# Designing a minibinder against exodeoxyribonuclease III

The target is exodeoxyribonuclease III from Holothuria leucospilota, possibly a single domain of the protein. The binder is a 66-residue minibinder.

Target sequence: MAIKIGSYNARGLRQPSKRRQQFAYLHRHHFDIVFIQETHSTSSDDRFWCNEWGGNILFSHGTSSSRGVAIFFRPGTSFDILKIHCDNSGRFVVADVGYGGSIFTLLSVYGPNLDSPNFYSNVSTCLSNFQCDNMICGGDFNFVFNLDLDKEGGARRTNFNARKDCFTLMEKI

Starting binder: MDDDDPRIYELELPPLEEFLDDDDDDDFAIMISVNELDDDGRATVQLYIRRNGKRRIYNFPAVPLE

Predicted starting complex, target first:
């Protein structure tokens, strides 16, 4: 069975009409897994948003006005959630899930908008605790990366240290 | 397109049995990365694929909807 995957930065989902419309869009278009960045979700939203969605959601909560990432699973799918890590700052969530006799490592990332030299190395360290044999990821890195230039560390590029750590992460993926 | 519709970037994988190639014995990774370019008002979508020991990035500049 084919798997339809999506990723997008929502720029906040606290407004009920917007959230309701976007959930309806995702259901209508038959997405199986959706990676969402900038949910602006808090721990008090967890149950209510899951009820509205109708399926599993894995959150790394942000504030009511910033950050937050999530992984949404289509209602009625047979994804077995085996292991989860939720970042404390609302910037990434990692999960091992079982599907069709295989294990997939899912990662949703919202990268910092300032040069943050440890963020991607912290993601890499976290991934060391997960299977990582088969990975499906969605993200917003707040920069465009180039494997050739970022491998060399291009000293004049914006977010130089974050790009270098991200290249190391991509080699692990 | 409704103003509240997500600007979602999508990928459809073939059935997992066919996608997980037995011949390669290699792990796979895919990543959909949406990176916004502040000054131009455009988003860049990158699709990263690692399969059979090879890494590729495909770049798709998003065109603003009118």
């Amino acid at each position: 069975m084919a798997i339809k995957i999506g990723s997008y930065n929502a720029r906040g989902l606290r407004q009920p009409s917007k959230r309701r419309q976007q959930f309806a869009y995702l259901h209508r278009h038959h997405f199986d897994i959706v990676f969402i960045q900038e949910t602006h979700s808090t721990s008090s939203d967890d149950r209510f948003w899951c009820n509205e969605w109708g399926g599993n959601i894995l959150f790394s909560h942000g504030t009511s006005s910033s950050r937050g990432v999530a992984i949404f699973f289509r209602p009625g799918t047979s994804f077995d959630i085996l292991k989860i890590h939720c970042d404390n700052s609302g910037r990434f969530v990692v999960a091992d899930v079982g599907y069709g006799g295989s294990i997939f490592t899912l990662l949703s990332v919202y990268g910092p908008n300032l040069d943050s030299p440890n963020f991607y190395s912290n993601v890499s360290t976290c991934l060391s605790n997960f299977q990582c044999d088969n990975m499906i990821c969605g993200g917003d890195f707040n920069f465009v990366f180039n494997l050739d230039l970022d491998k060399e560390g291009g000293a004049r590029r914006t977010n130089f240290n974050a790009r270098k750590d991200c290249f190391t992460l991509m080699e692990k993926i | 397109m409704d103003d509240d519709d997500p600007r979602i970037y999508e990928l459809e994988l073939p059935p997992l049995e066919e996608f997980l190639d037995d011949d390669d014995d290699d792990d796979f990774a895919i990543m959909i990365s949406v990176n916004e370019l502040d000054d131009d008002g455009r988003a860049t979508v990158q699709l990263y694929i690692r399969r059979n020991g090879k890494r590729r990035i495909y770049n798709f500049p998003a065109v603003p909807l009118e």

The site centres on two target strands, Ile3 to Tyr8 and Asn134 to Asp140, which pair with the binder's first and second strands through backbone hydrogen bonds. Around them lie the target's helical Gln21, Gln22 and Tyr25, its loop from Phe141 to Leu147, and its Met170 and Ile173.

Every structure and verdict here comes from computation, and no affinity has been measured. Each step makes swaps in the binder and compares the result with the current lead, initially the starting design.

Step 1. E12Q+F28M underperforms the starting design in silico and is dropped. The variant cannot be placed reliably on the target. Before the swaps, binder Glu12 touches target Ala2, while Phe28, on the second strand, rests against target Phe104, Asn134 and Ile136. A flexible methionine may fill that largely hydrophobic patch less well than a ring, though either swap could be responsible.

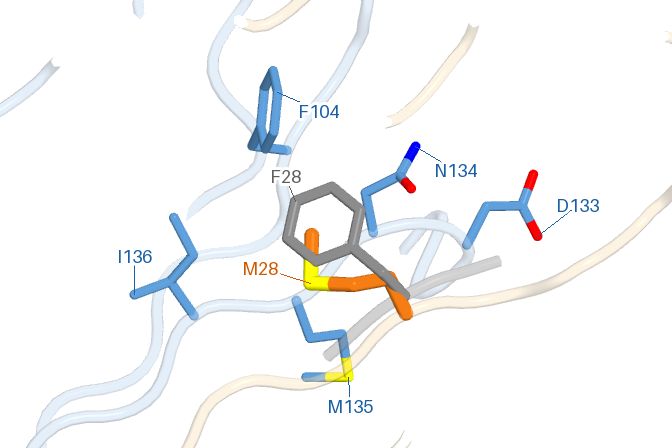
F28M is shown near target Phe104, Asn134 and Ile136, with the old side chain gray, the new one orange and target residues blue. Throughout, dashed lines are the polar contacts of just the one model drawn; some don't hold up in repeat predictions, and the text doesn't count them.

Step 2. D27F+I32N runs level with the current lead, which stays. Binder Phe27 removes an aspartate from beside the like-charged target Asp133 and forms a backbone hydrogen bond with target Met135. The binder shifts, and its residue 32 trades pairing with target Cys137 and Gly139 for hydrogen bonds to the backbone of target Phe141 and Phe143. Gains and losses may cancel.

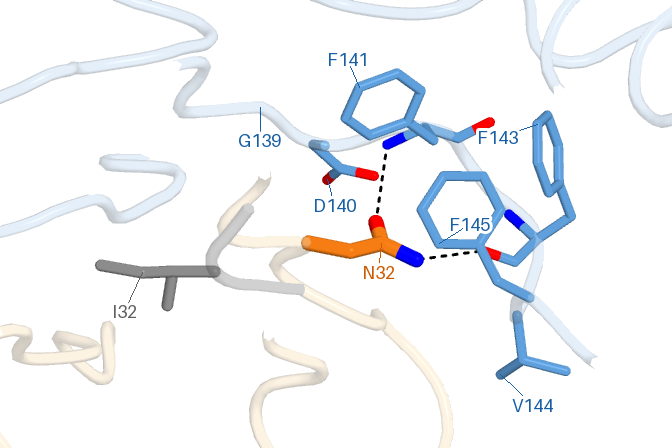
I32N is shown near target Gly139, Phe141, Phe143 and Phe145, with the old binder laid onto the new pose.

Step 3. P14E+D26R+A29I underperforms and is set aside, with no dependable model of the complex. In the current lead, binder Pro14 only grazes target Met1 and Ala2, and Asp26 has no stable partner. Binder Ala29 sits against target Ile173, where a branched isoleucine might be crowded, but the three swaps cannot be separated.

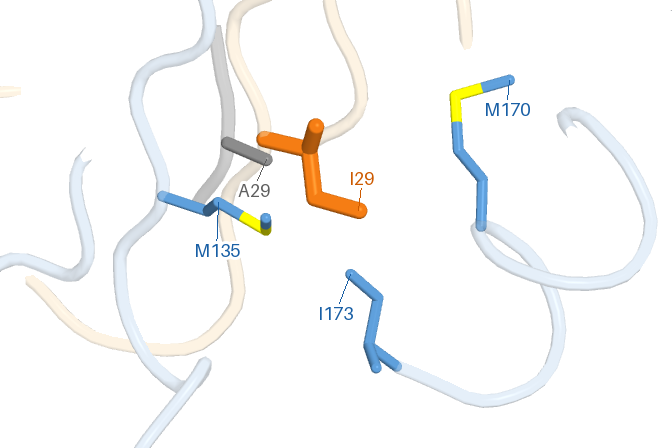
A29I is shown with target Met135, Met170 and Ile173.

Step 4. Y9F+E12T outperforms the starting design in silico and becomes the current lead. Both swaps lie on the binder's first strand. Phe9 keeps tyrosine's backbone pairing with target Ser7, while Thr12 only brushes target Ala2, Ile3 and Lys4. Binder Ile8 gains contact with target Ser7. The contacts explain little, although threonine's preference for strands may help.

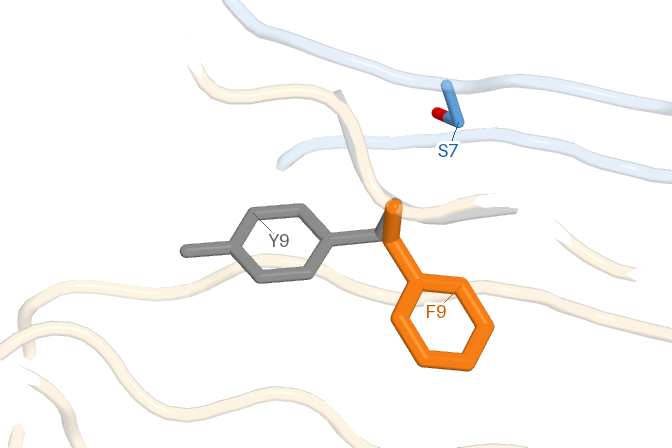
Y9F is shown beside target Ser7.

Step 5. I32N+E66Q underperforms by a wide margin and is discarded. No trustworthy pose emerges. Binder Glu66, the last residue, has no lasting target contact, so suspicion falls on the loss of Ile32, which touches target Ser7 and pairs with target Cys137 and Gly139. Asparagine is polar and a poorer strand former. It was tolerated in step 2, however, alongside D27F and in a shifted pose, so its cost seems to depend on context.

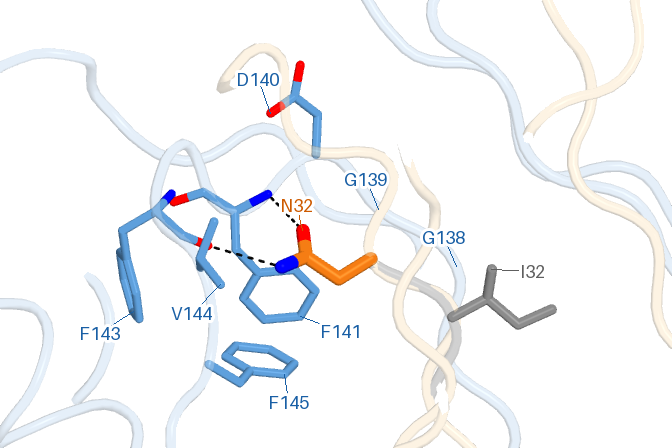
I32N is shown with target Gly139, Phe141, Phe143 and Phe145.

Step 6. F9Y+R55Y also underperforms heavily, leaving the current lead in place. The variant's position on the target is uncertain. Tyrosine at binder position 9 already paired with target Ser7 in the starting design, which makes R55Y the likelier cause. Binder Arg55, on the fourth strand, hydrogen-bonds to the backbone of target Glu171, a job that suits its long, positively charged side chain.

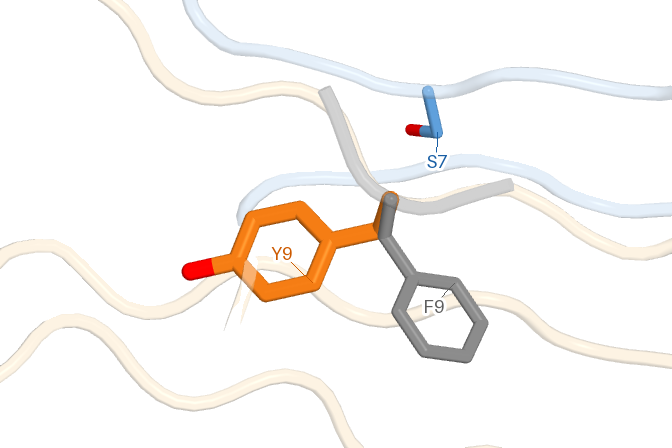
F9Y is shown next to target Ser7.

Step 7. M1F+M31V makes no appreciable difference in silico and is not kept. Binder residue 1 has no persistent target contact in either form. On the second strand, Val31 retains methionine's contacts with target Cys137, Phe141 and Met170 but loses target Phe145. This hydrophobic patch apparently accepts a shorter nonpolar side chain.

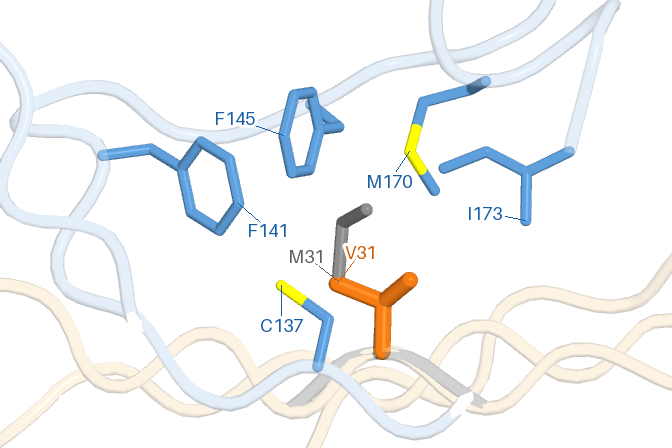
M31V is shown among target Cys137, Phe141, Phe145, Met170 and Ile173.

Step 8. With I30V+S33D, the design underperforms, and both swaps are dropped. Binder Val30 preserves the pairing with target Met135 and Cys137. Binder Asp33 hydrogen-bonds to the backbone of target Phe141, but loses serine's contact with target Phe145 and brings a negative charge close to target Asp140. Repulsion is a plausible cause. The pose also shifts, and the binder's opening loop loses contacts with target Gln21, Gln22 and Tyr25.

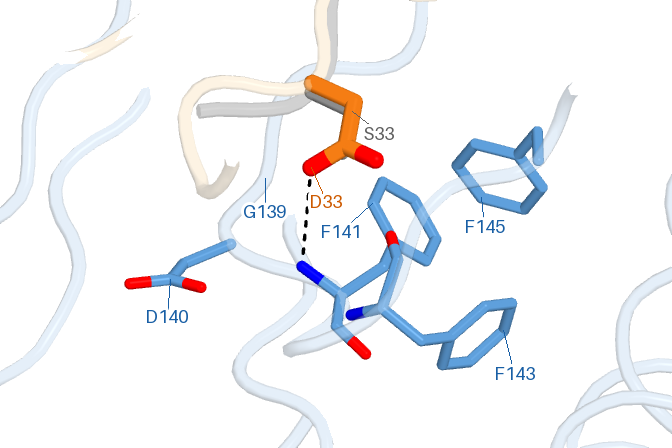
S33D is shown with target Asp140, Phe141 and Phe145.

Step 9. F9K+D27T underperforms the current lead and goes no further. Binder Thr27 still touches target Asp133, now without the like charge, but Lys9 loses the backbone pairing with target Ser7. The binder's opening loop again gives up contacts with the target helix. An aromatic residue at position 9 may hold the strand in place better than lysine does.

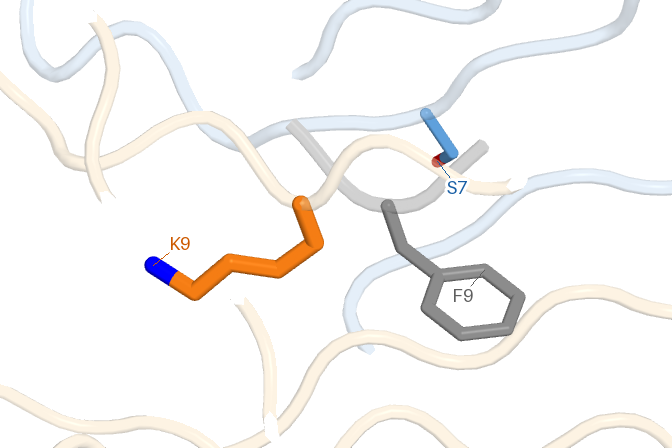
F9K is shown beside target Ser7.

Step 10. S33N+L37V ties with the current lead and is not adopted. Binder Asn33 keeps serine's contacts with target Phe141 and Phe145 and hydrogen-bonds to the backbone of target Phe141 and Phe143. In the following binder loop, Val37 loses leucine's contacts with target Asn142 and Phe143. A neutral amide seems acceptable at position 33, though one swap could mask the other.

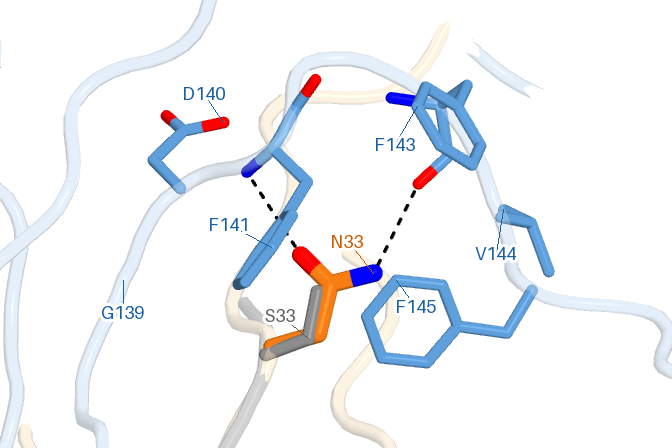
S33N is shown with target Asp140, Phe141, Phe143 and Phe145.

Step 11. L20V+L37I performs on a par with the current lead, so neither swap is retained. Binder residue 20 loses touch with target Phe104, and residue 37 with target Asn142 and Phe143, while binder Leu11 and Ile32 gain contact with target Ile5. The two loop contacts appear dispensable.

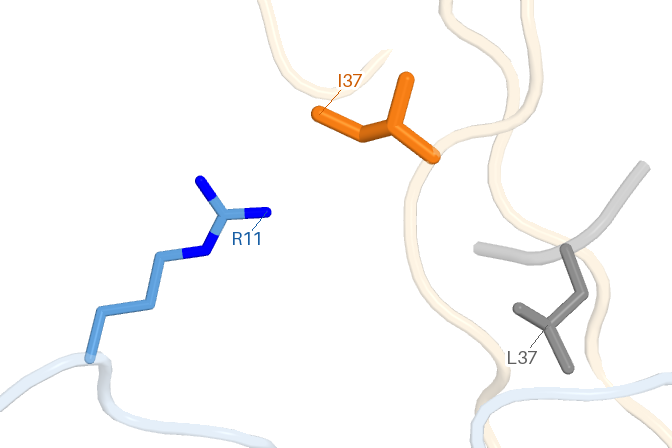
L37I is shown near target Arg11, with the old binder laid onto the new pose.

Step 12. E10F+D27G+I32V outperforms in silico, and all three swaps enter the current lead. Binder Phe10 gives up a salt bridge to target Lys4 but still lies against it and target Phe31, a good setting for a ring. Binder Gly27 removes the negative charge beside target Asp133. Binder Val32 loses contact with target Ser7 yet stays paired with target Cys137 and Gly139. No single swap can take the credit, especially since replacing Asp27 brought no net gain in steps 2 and 9.

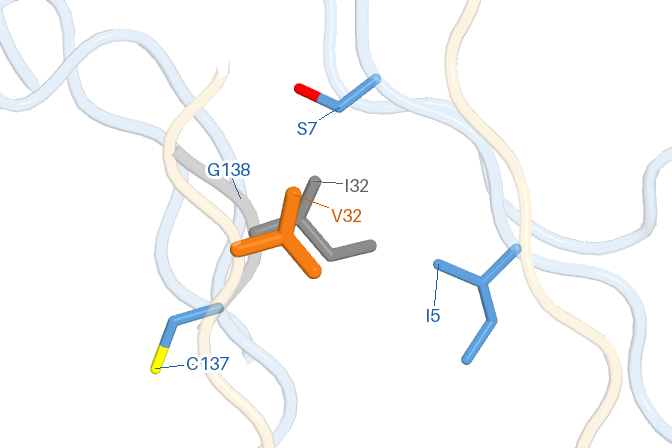
I32V is shown with target Ile5, Ser7, Cys137 and Gly138.

Step 13. V32R+S33N underperforms severely and is rejected, yielding no credible docked arrangement. Before the swaps, binder Val32 pairs with the target strand and Ser33 hydrogen-bonds to the backbone of target Phe141. Because Asn33 was tolerated in step 10, arginine is the main suspect: a long, charged side chain probably fits poorly where valine and isoleucine sit.

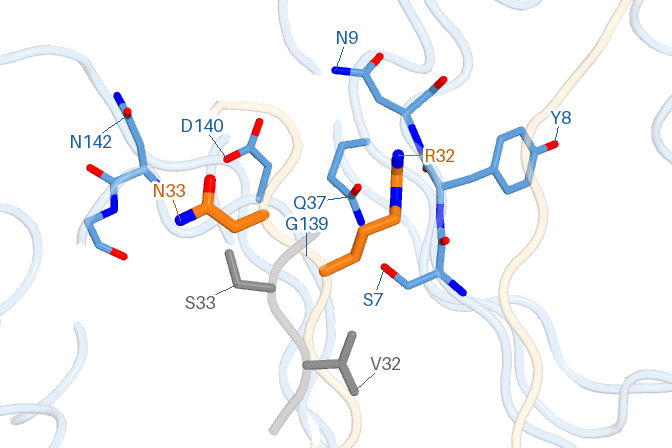
V32R+S33N is shown near target Ser7, Tyr8, Gly139 and Asp140, with the variant laid onto the earlier design's pose.

Step 14. D5R+S33G underperforms, and the current lead stands. In the binder's opening loop, Arg5 loses aspartate's hydrogen bond to target Gln21 and its contact with target Tyr25. Binder Gly33 loses serine's hydrogen bond and only skims target Phe141 and Phe145, and its flexibility may loosen the strand. Either loss could explain the result.

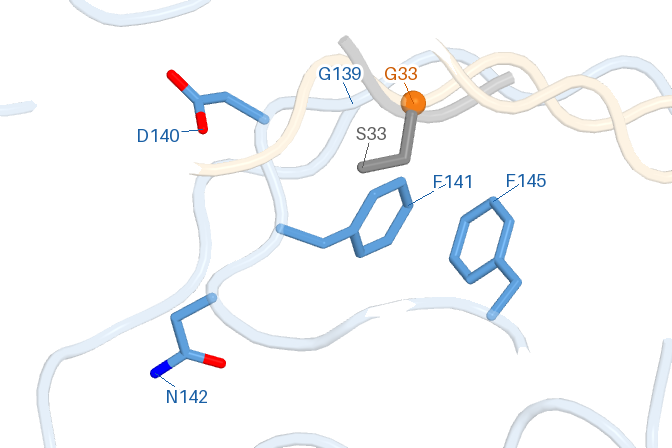
S33G is shown with target Gly139, Phe141 and Phe145.

Step 15. P14I+R50Y underperforms in silico and is not carried forward. Unlike proline, binder Ile14 pairs with target Ile3, and it also contacts target Ile5 and Ile136. However, binder Thr12 now pairs with target Ile5, suggesting that the strand has slipped, and the opening loop loses hydrogen bonds to target Gln21 and Gln22. Binder Tyr50 touches target Glu171 and Ile173 but lacks arginine's hydrogen bond to the latter. The new contacts apparently do not repay these losses.

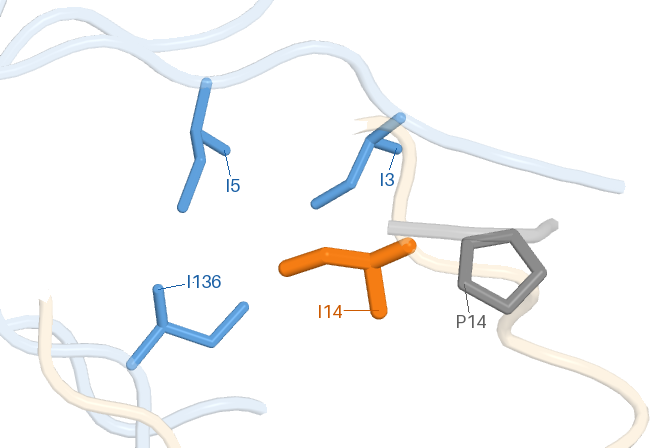
P14I is shown near target Ile3, Ile5 and Ile136, with the old binder laid onto the new pose.

Step 16. D2E+L13I outperforms the current lead in silico and replaces it. Binder Glu2 loses aspartate's hydrogen bond to target Gln21. At the end of the first strand, binder Ile13 stays paired with target Ile3, while its side-chain contact moves from target Ile5 to Ile136. Binder Pro15 gains contact with target Ala2. Isoleucine may suit both the strand and this nonpolar surface, though its effect is not isolated.

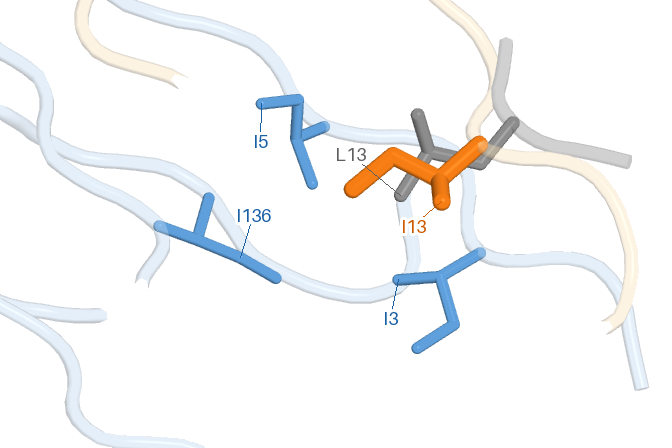
L13I is shown with target Ile3, Ile5 and Ile136.

Step 17. L11I+I13L underperforms sharply and is discarded. Both backbone pairings survive, but binder Ile11 loses leucine's side-chain contact with target Ile5. Binder Leu13 turns back to target Ile5, and both it and binder Phe28 lose target Ile136. Earlier leads carried Leu13, so the size of the drop suggests that L11I contributes. Even isomers seem not to be interchangeable here.

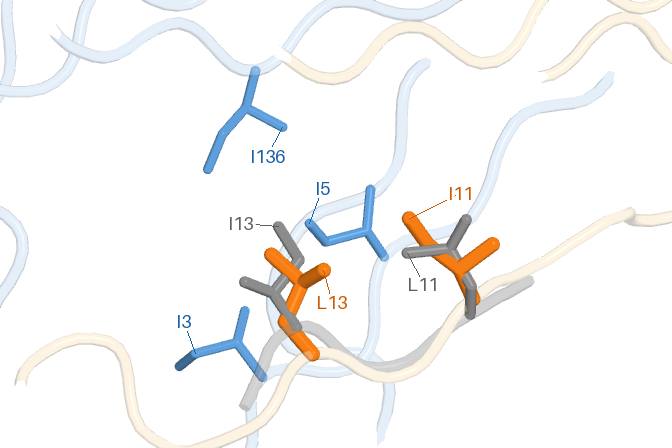
L11I+I13L is shown with target Ile3, Ile5 and Ile136.

The best design overall comes from step 16 and carries D2E+Y9F+E10F+E12T+L13I+D27G+I32V. It far outperforms the start in silico, with a confidently predicted interface.

Final binder: MEDDDPRIFFLTIPPLEEFLDDDDDDGFAIMVSVNELDDDGRATVQLYIRRNGKRRIYNFPAVPLE

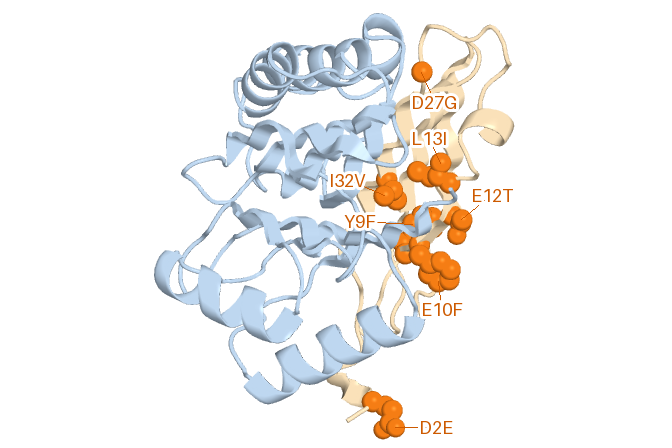
The whole final complex is shown with the target pale blue, the binder pale orange and side chains that differ from the start as orange spheres.

What this target appears to want is backbone pairing along two strands, supported by well-fitted nonpolar side chains. Binder positions 9, 11 and 13 pair with target Ser7, Ile5 and Ile3, and positions 28, 30, 32 and 34 follow target Asp133 to Gly139.

Although the swaps were always tested in groups, the predictions favor aromatic residues at binder positions 9, 10 and 28, leucine at 11 and isoleucine at 13. Position 31 suits methionine or valine, 32 valine or isoleucine, and 33 a small, neutral hydrogen-bonding residue. At the edges, they favor keeping binder Asp5 against the target helix, and binder Arg50 and Arg55 within reach of the target backbone from Met170 to Ile173.

The predictions argue against lysine at binder position 9, arginine or (in some contexts) asparagine at 32, glycine at 33, and acidic side chains facing target Asp140 or, less certainly, Asp133. They also caution against gaining local contacts at the expense of the strand pairing.